# Designing a nanobody against an XRE-family transcriptional regulator

Our target is a transcriptional regulator with an XRE-family HTH domain, from Microbacteriaceae.

Target sequence: MRNATVSKFPEQTSHRNNVAAAVRAHMGVRQIKDAALAREIGMTQSTMSRRTNGEMPFDVDELGRIARVFGISLVELISMPKGHPSD

Starting nanobody, numbered sequentially along the chain: EVQLVESGGGLVQTGDSLRLSCAASGSNVSDKAMAWFRQAPGKQRELVARVSPTRFTNYADFAKVRFTISRDTAKQTVYLQMSSLRPEDTAVYYCAVDKGFYYYWGQGTQVTVSS

This is the structural model for those sequences.
């Protein structure tokens, strides 16, 4: 029964986890921590932590605010920064 | 194509202050983060400070107290104010624009701090 027990569909969590991983990677290469980013976009640290660890999804507006703070596009933010060039 | 021109480097003594400037031209960088990195001989290039288009800043641990990054968007210029300089701050300081997947680098400006 859907009303008695509601479980998440597996396909929803795979996208959420991929986006969370990409955001964490972009934060890491830029040395930006959860607390600092949360404060900048008007979110509590605990709310940010749940998003960056994949427990809850970012919504598109949250991602847009993060992308603006980082100075990158939304597409860049949700893509892994693998191969970010060194000098 | 963006061009970055650093200035303000030089030889100073321990305890002195120095202000680096980096002017961007050739394209608009107002929506990009800008940063200062430094590289001492034989060492890897390391982040000093970064400032976003929203003026959110973050610093390497060694820079948090002594250095301040700022930007003037109208002039397309980023600054690094360095205070209480030490011999270990001796390095080439590079201005950079964050292009998302890579940094675009300036030519660098030498800072040398004598004891």
């Amino acid at each position: 029964m859907r009303n008695a027990t509601v479980s998440k569909f597996p396909e929803q969590t795979s996208h959420r986890n991929n986006v969370a991983a990409a955001v964490r990677a972009h934060m890491g290469v830029r040395q930006i921590k959860d607390a600092a980013l949360a404060r900048e976009i008007g979110m509590t640290q605990s709310t940010m932590s749940r998003r960056t660890n994949g427990e809850m999804p970012f919504d598109v507006d949250e991602l847009g605010r993060i992308a603006r703070v980082f100075g990158i596009s939304l597409v860049e933010l949700i893509s892994m920064p693998k191969g970010h060039p060194s000098d | 194509e963006v061009q970055l021109v650093e200035s303000g480097g030089g030889l100073v003594q321990t305890g002195d202050s120095l202000r680096l400037s980096c002017a961007a031209s050739g394209s608009n960088v107002s929506d990009k983060a800008m940063a200062w990195f430094r590289q001492a001989p034989g060492k890897q290039r390391e982040l000093v400070a970064r400032v976003s288009p929203t003026r959110f800043t973050n610093y390497a641990d060694f820079a948090k107290v002594r250095f301040t990054i700022s930007r003037d968007t109208a002039k397309q210029t980023v600054y690094l104010q360095m205070s209480s300089l030490r011999p270990e701050d001796t390095a080439v300081y590079y201005c950079a624009v964050d292009k998302g997947f890579y940094y675009y680098w300036g030519q660098g400006t030498q800072v040398t701090v004598s004891s």

Every structure and binding effect we discuss is computed, and only experiments could confirm them.

## CDR2 and the surface around target R30

We begin with N58V/D98W, which is predicted to weaken binding greatly. In the starting nanobody, N58 in CDR2 hydrogen-bonds to the backbone of target R30, while D98 in CDR3 forms a salt bridge with its side chain. Valine and tryptophan cannot reproduce that pairing, and the variant finds no reliable pose. We keep the starting design as the parent sequence.

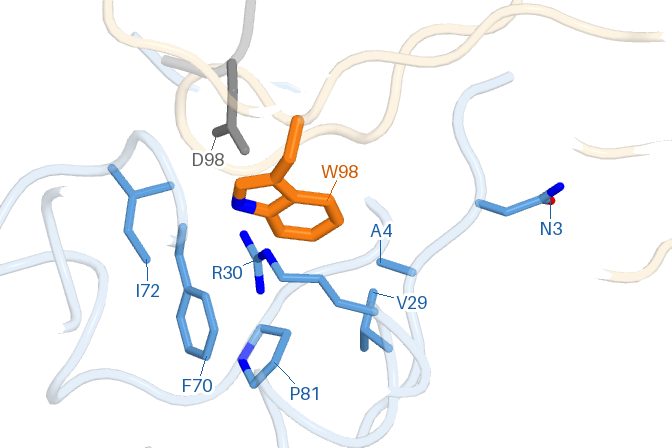
D98W near target V29, R30, F70 and I72, with the old side chain in gray, the new one in orange and target residues in blue. The close-ups each come from a single predicted structure, whose polar contacts are dashed; the text follows the consensus of the predictions, so the two can differ.

In round 2, A33G/T54K/D98E is computed to be strongly unfavorable. A33 in CDR1 grazes target F70 and G71, and T54 in CDR2 rests against target R68. Lysine could repel that arginine, and glutamate, though it keeps the charge of D98, may be too long. With no dependable pose, these remain guesses.

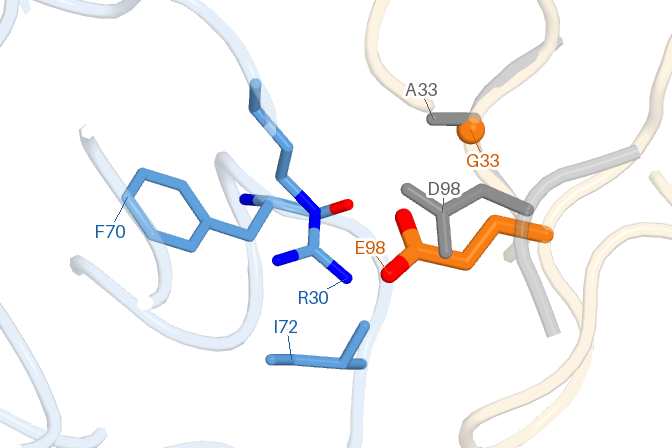
D98E and A33G, overlaid on the parent's pose, with target R30, F70 and I72.

Round 3 brings F56Y/G100I/Y102H, and predicted binding stays about the same. Binder F56, in CDR2, lies against target I32, A36, E40 and V69; tyrosine keeps only V69. In CDR3, I100 preserves the backbone hydrogen bond to target R30 and adds packing against I72 and E76, while H102 trades the tyrosine's contact with target P85 for a brush with V29.

The pose shifts, too. Framework residues F37, R45 and L47 make new contacts with target Q31, while binder S52 and N58 lose their hydrogen bonds to the target backbone. Gains and losses seem to cancel, and the parent sequence stands.

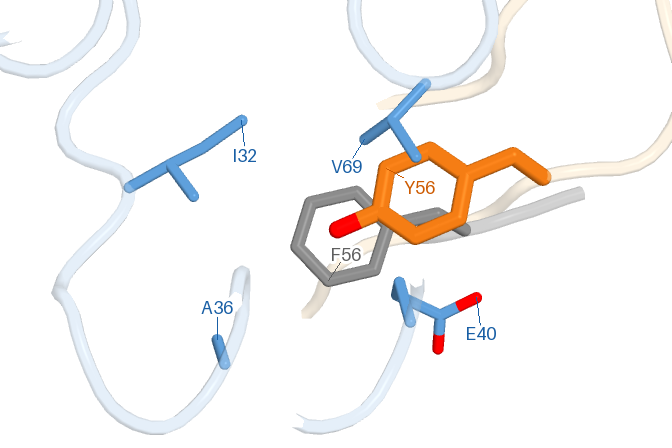
F56Y beside target I32, A36, E40 and V69.

For P53W/T54I/G100D, in round 4, the prediction is sharply diminished binding. Binder P53 and T54 sit against target G71 and R68, so larger residues may crowd CDR2. Aspartate at 100 could also bring a negative charge near target E76. No convincing complex emerges to help us choose between these explanations.

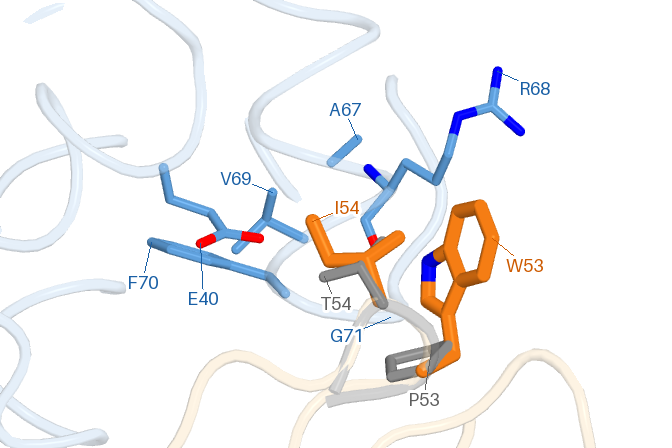
P53W and T54I, superimposed on the parent's pose, near target R68, V69 and G71.

Round 5, F56W/D98A, is predicted to strengthen binding. Tryptophan retains the packing against target I32, A36, E40 and V69 and adds a hydrogen bond to E40. It looks well matched to a greasy patch with an acidic edge, since it offers both a broad ring and an NH donor. Alanine at 98 gives up the salt bridge to target R30 and only skims F70, G71 and I72, so that bridge is evidently dispensable here.

Elsewhere, binder A33 gains a backbone-to-backbone hydrogen bond with target G71, the G100 backbone bonds to target E76, and F101 reaches target A25. Binder L47 leaves target Q31, and R50 and S52 lose their hydrogen bonds to the backbone of target F70 and V69. We cannot divide the credit between the substitutions, and both enter the new parent sequence.

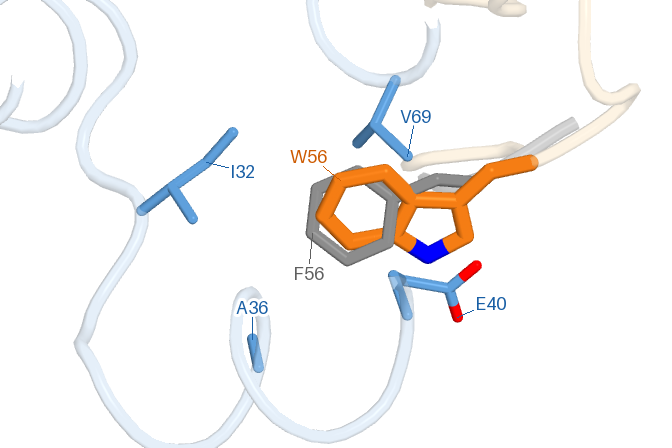
F56W with target I32, A36, E40 and V69.

## CDR3 and the patch between target H26 and P81

In round 6, D31N/R55G/F101Y is computed to be highly unfavorable. In the updated parent, D31 in CDR1 forms a salt bridge with target R68, and F101 in CDR3 nestles against target A25, H26, V29, M80 and P81. R55 in CDR2 has no lasting target contact. The variant removes charges and adds a hydroxyl to the ring, and it cannot be placed with confidence.

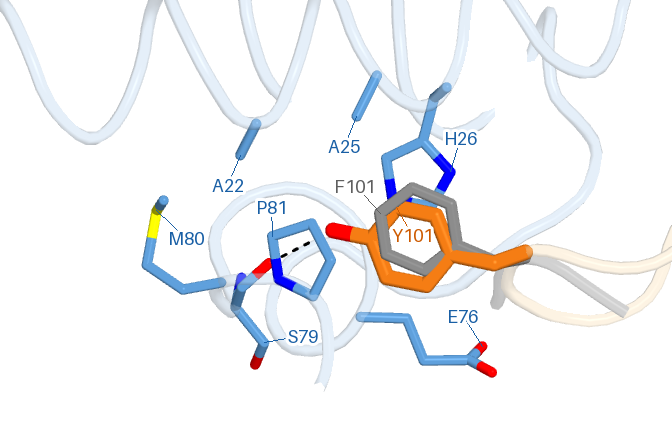
F101Y among target A25, H26, S79, M80 and P81.

R55G/F101Y, in round 7, is also predicted to weaken binding severely, again without a settled pose. D31 is intact this time, so losing its salt bridge cannot be the whole story. Glycine might loosen CDR2, or tyrosine might fit poorly in this version of CDR3.

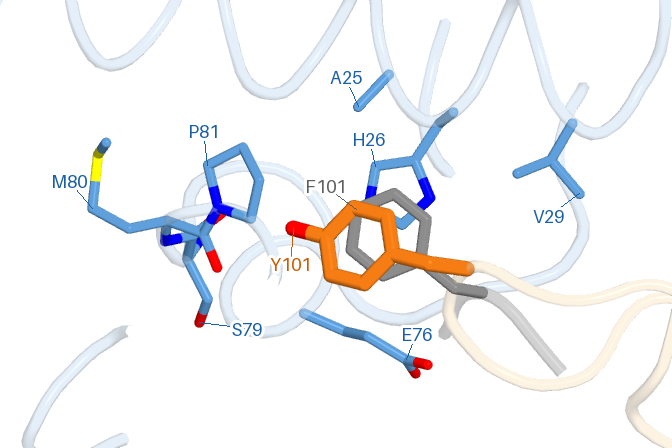
F101Y with target A25, H26, V29, M80 and P81.

Round 8 tests D31N/F101Y, and this pair is predicted to diminish binding drastically. Binder R55 is retained, yet there is still no trustworthy pose. These related variants share the tyrosine at 101, but it never appears alone, so we cannot pin the loss on it.

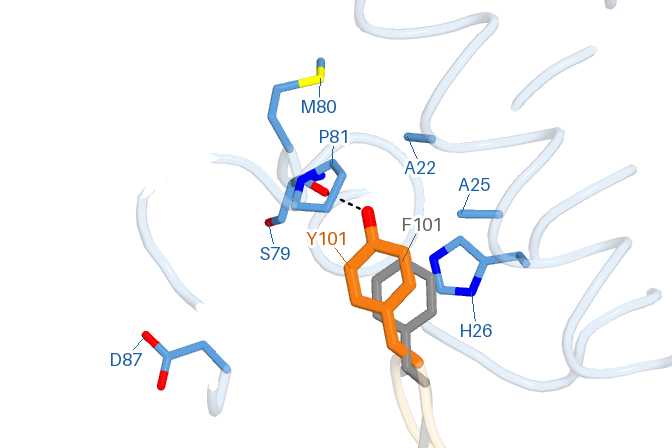
F101Y near target A22, A25, H26, S79 and P81.

With W56L/G100V/F101L in round 9, the computed effect is very unfavorable. Leucine replaces the binder's aromatic rings on separate target patches, one around V69 and one around P81. It is hydrophobic, but it offers less surface and cannot hydrogen-bond to target E40. That may be why the docking becomes uncertain, although valine at 100 could contribute.

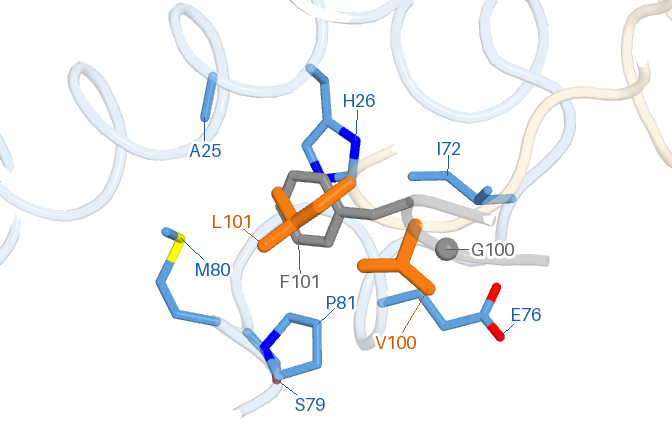
F101L and G100V with target H26, I72, E76, M80 and P81.

Round 10, S52T/G100L/F101A, is predicted to weaken binding by a wide margin and gives no credible pose. Threonine adds a branch where binder S52 meets target V69, leucine adds bulk at 100, and alanine removes the ring at 101. Since isoleucine at 100 was accommodated in round 3, albeit with a shifted pose, the missing ring is a plausible suspect. The parent sequence is still the one from round 5.

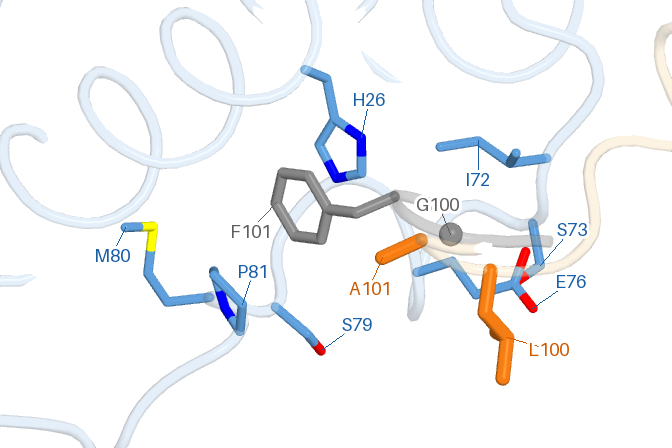
F101A and G100L, laid over the parent's pose, near target H26, I72, E76 and P81.

## CDR1 and CDR2 along target R68 to G71

K32Y/W56F, in round 11, is computed to be deeply unfavorable. K32 in CDR1 makes only glancing contact with target G71 and E76, and tyrosine swaps its flexible, charged chain for a rigid ring. Phenylalanine at 56 cannot donate a hydrogen bond to target E40. Still, the starting design docks with phenylalanine, so that bond alone may not explain why this variant has no clear pose.

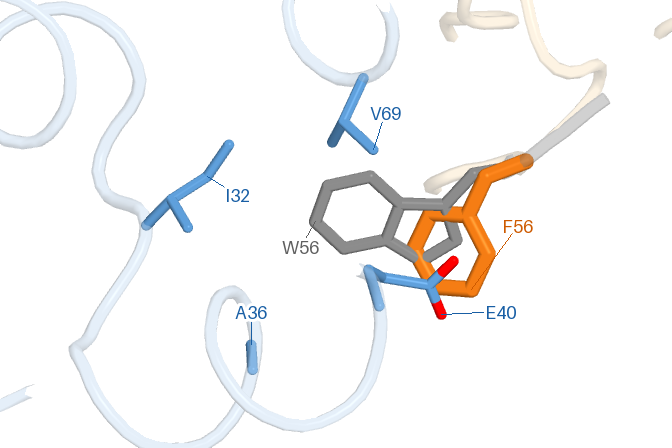
W56F, placed on the parent's pose, with target I32, A36, E40 and V69.

In round 12, P53Y/W56F is predicted to diminish binding steeply. The same return to phenylalanine now comes with a large ring where binder P53 fits against target R68 and G71. The pose is unreliable and, as with tryptophan at 53, crowding or a change in loop shape could be involved.

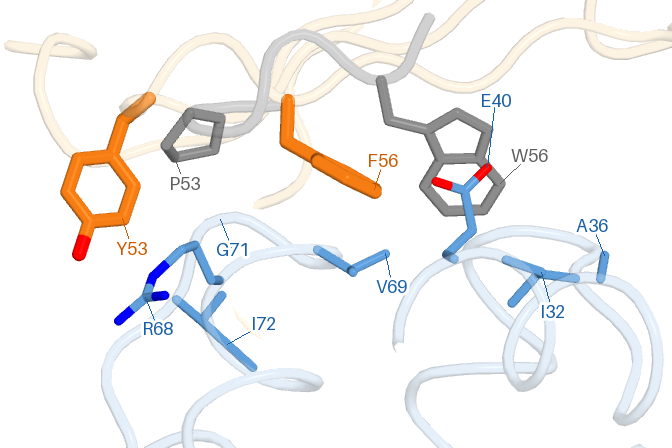
W56F and P53Y beside target I32, E40, R68, V69 and G71.

A large weakening of binding is predicted for D31G/P53A/T54V in round 13. Each of these binder positions touches target R68. Glycine removes the salt bridge, alanine removes proline's backbone constraint, and valine removes threonine's hydroxyl. No firm pose results, which suggests that avoiding bulk is not enough along this stretch.

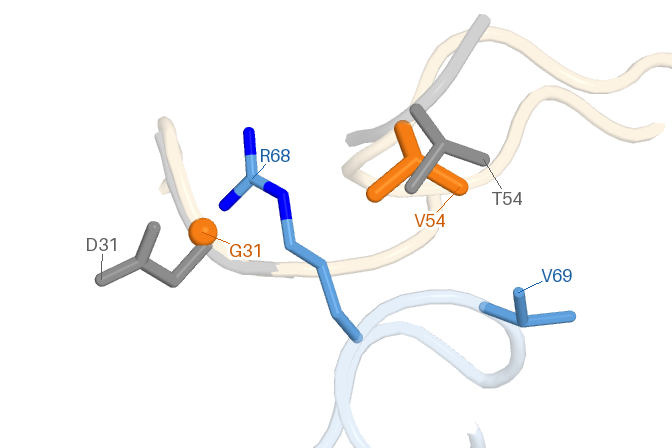
T54V and D31G, overlaid on the parent's pose, with target R68 and V69.

## The loops around target H26, E40 and E76

Round 14, D31N/F101Y/Y102S, is predicted to boost binding greatly. Binder N31 holds target R68 through a hydrogen bond in place of the salt bridge, and neighboring K32 gains a salt bridge with target E76. Binder Y101 packs against target A25, H26, S79, M80 and P81, giving up V29, and hydrogen-bonds to H26 and the backbone of S79. Tyrosine seems to suit this patch by combining a ring with a polar tip.

Now compare round 8, which differs only in lacking Y102S. That substitution turns a large predicted loss into a large predicted gain, yet neither the parent's Y102 nor the new serine steadily touches the target. The contacts don't explain this; perhaps a smaller neighbor lets Y101 settle. All three substitutions pass into the parent sequence.

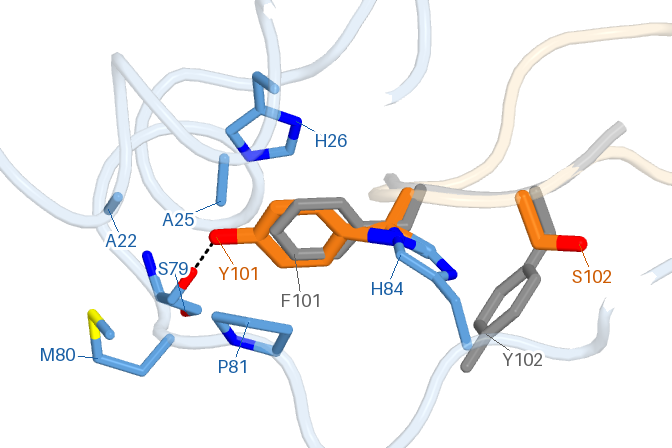
F101Y and Y102S with target A25, H26, S79, M80 and P81.

For round 15, K32Y/P53F/W56K is computed to be heavily unfavorable. Tyrosine removes the new salt bridge to target E76, and phenylalanine puts bulk beside target G71. Lysine at 56 could in principle pair with target E40, but it would cover the neighboring hydrophobic residues poorly. No well-defined complex is found.

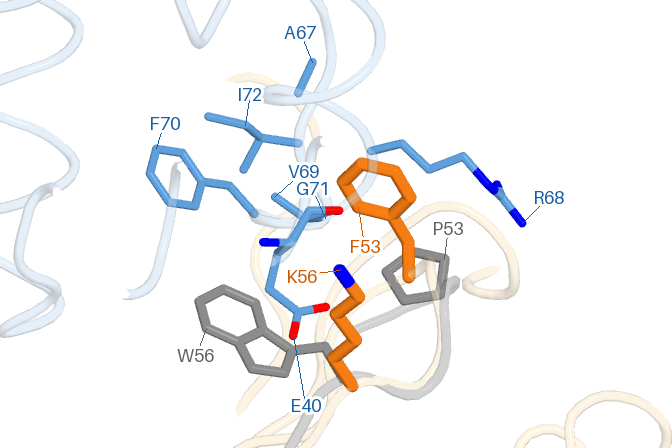
W56K and P53F, superimposed on the parent's pose, near target E40, R68, V69 and G71.

N31Y/W56R/G100N, in round 16, is predicted to weaken binding substantially. It replaces the small amide that bonds to target R68, exchanges the ring at 56 for another positive charge, and adds a side chain where the binder backbone meets target R30 and E76. The pose is doubtful, but this is consistent with 56 needing more than a charge opposite to target E40.

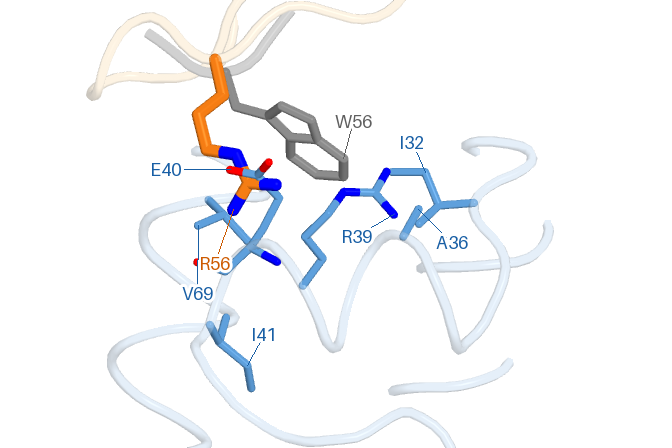
W56R, laid over the parent's pose, with target I32, A36, E40 and V69.

In round 17, the computed effect of K32A/W56F/Y101V is strongly unfavorable. These side chains cannot make the parent's salt bridge to target E76 or its hydrogen bonds to E40, H26 and S79. So much polar anchoring goes at once that we cannot say which loss leaves the placement uncertain.

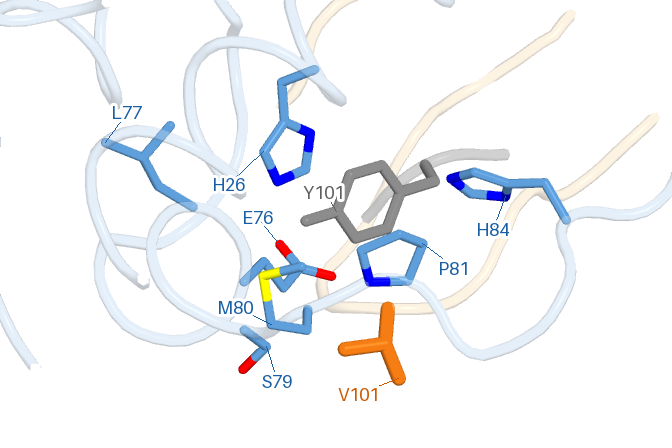
Y101V, overlaid on the parent's pose, near target H26, S79, M80 and P81.

Round 18, G100P/Y101V, is predicted to diminish binding markedly, with no reliable pose. Proline stiffens the loop and lacks a backbone NH, likely disturbing the hydrogen bonding that G100 makes with target R30 and E76. Valine again removes the ring and hydroxyl at 101. The parent sequence stays as it is.

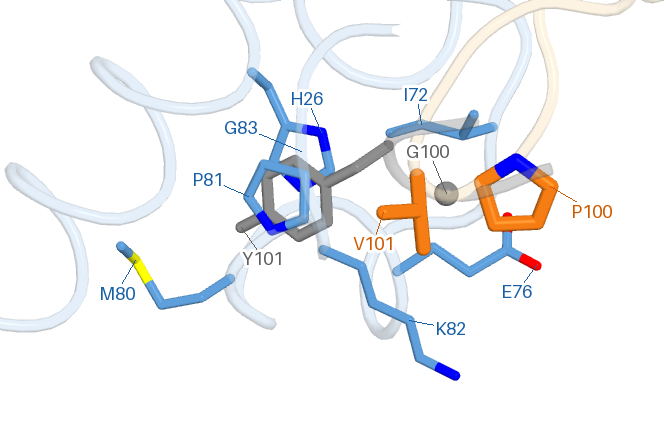
Y101V and G100P with target H26, I72, E76, M80 and P81.

## What this target wants from a binder

The best design overall comes from round 14 and carries D31N/F56W/D98A/F101Y/Y102S. It is predicted to bind far more strongly than the starting nanobody, though its modelled interface is only moderately confident.

Final sequence: EVQLVESGGGLVQTGDSLRLSCAASGSNVSNKAMAWFRQAPGKQRELVARVSPTRWTNYADFAKVRFTISRDTAKQTVYLQMSSLRPEDTAVYYCAVAKGYSYYWGQGTQVTVSS

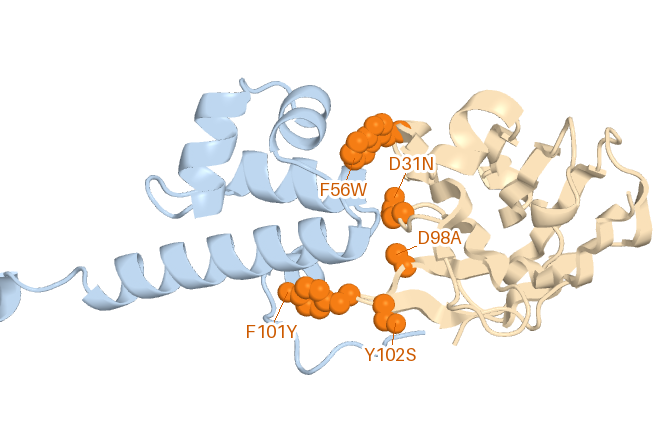
The whole final complex, with the target in pale blue, the binder in pale orange and the side chains that differ from the start as orange spheres.

The predictions favor aromatic anchors that can also hydrogen-bond. Binder W56 covers target I32, A36 and V69 while bonding to E40. Binder Y101 lies against target A25, M80 and P81 while bonding to H26 and the S79 backbone, and it is favored only in the design that also has serine at 102.

Around these anchors, the preferred design uses a small polar residue at 31 for target R68 and a positive charge at 32 for target E76. Binder A33 and G100 supply backbone hydrogen bonds, R50 leans on target R30, and compact S52, P53 and T54 follow the target from R68 to G71. Position 98 can be a simple alanine.

The predictions discourage aliphatic or charged residues at 56, nonaromatic residues at 101, large rings at 32 or 53, and proline at 100. These warnings all come from combined substitutions, so treat them as tendencies, and judge each residue together with its neighbors, including those that make no steady contact with the target.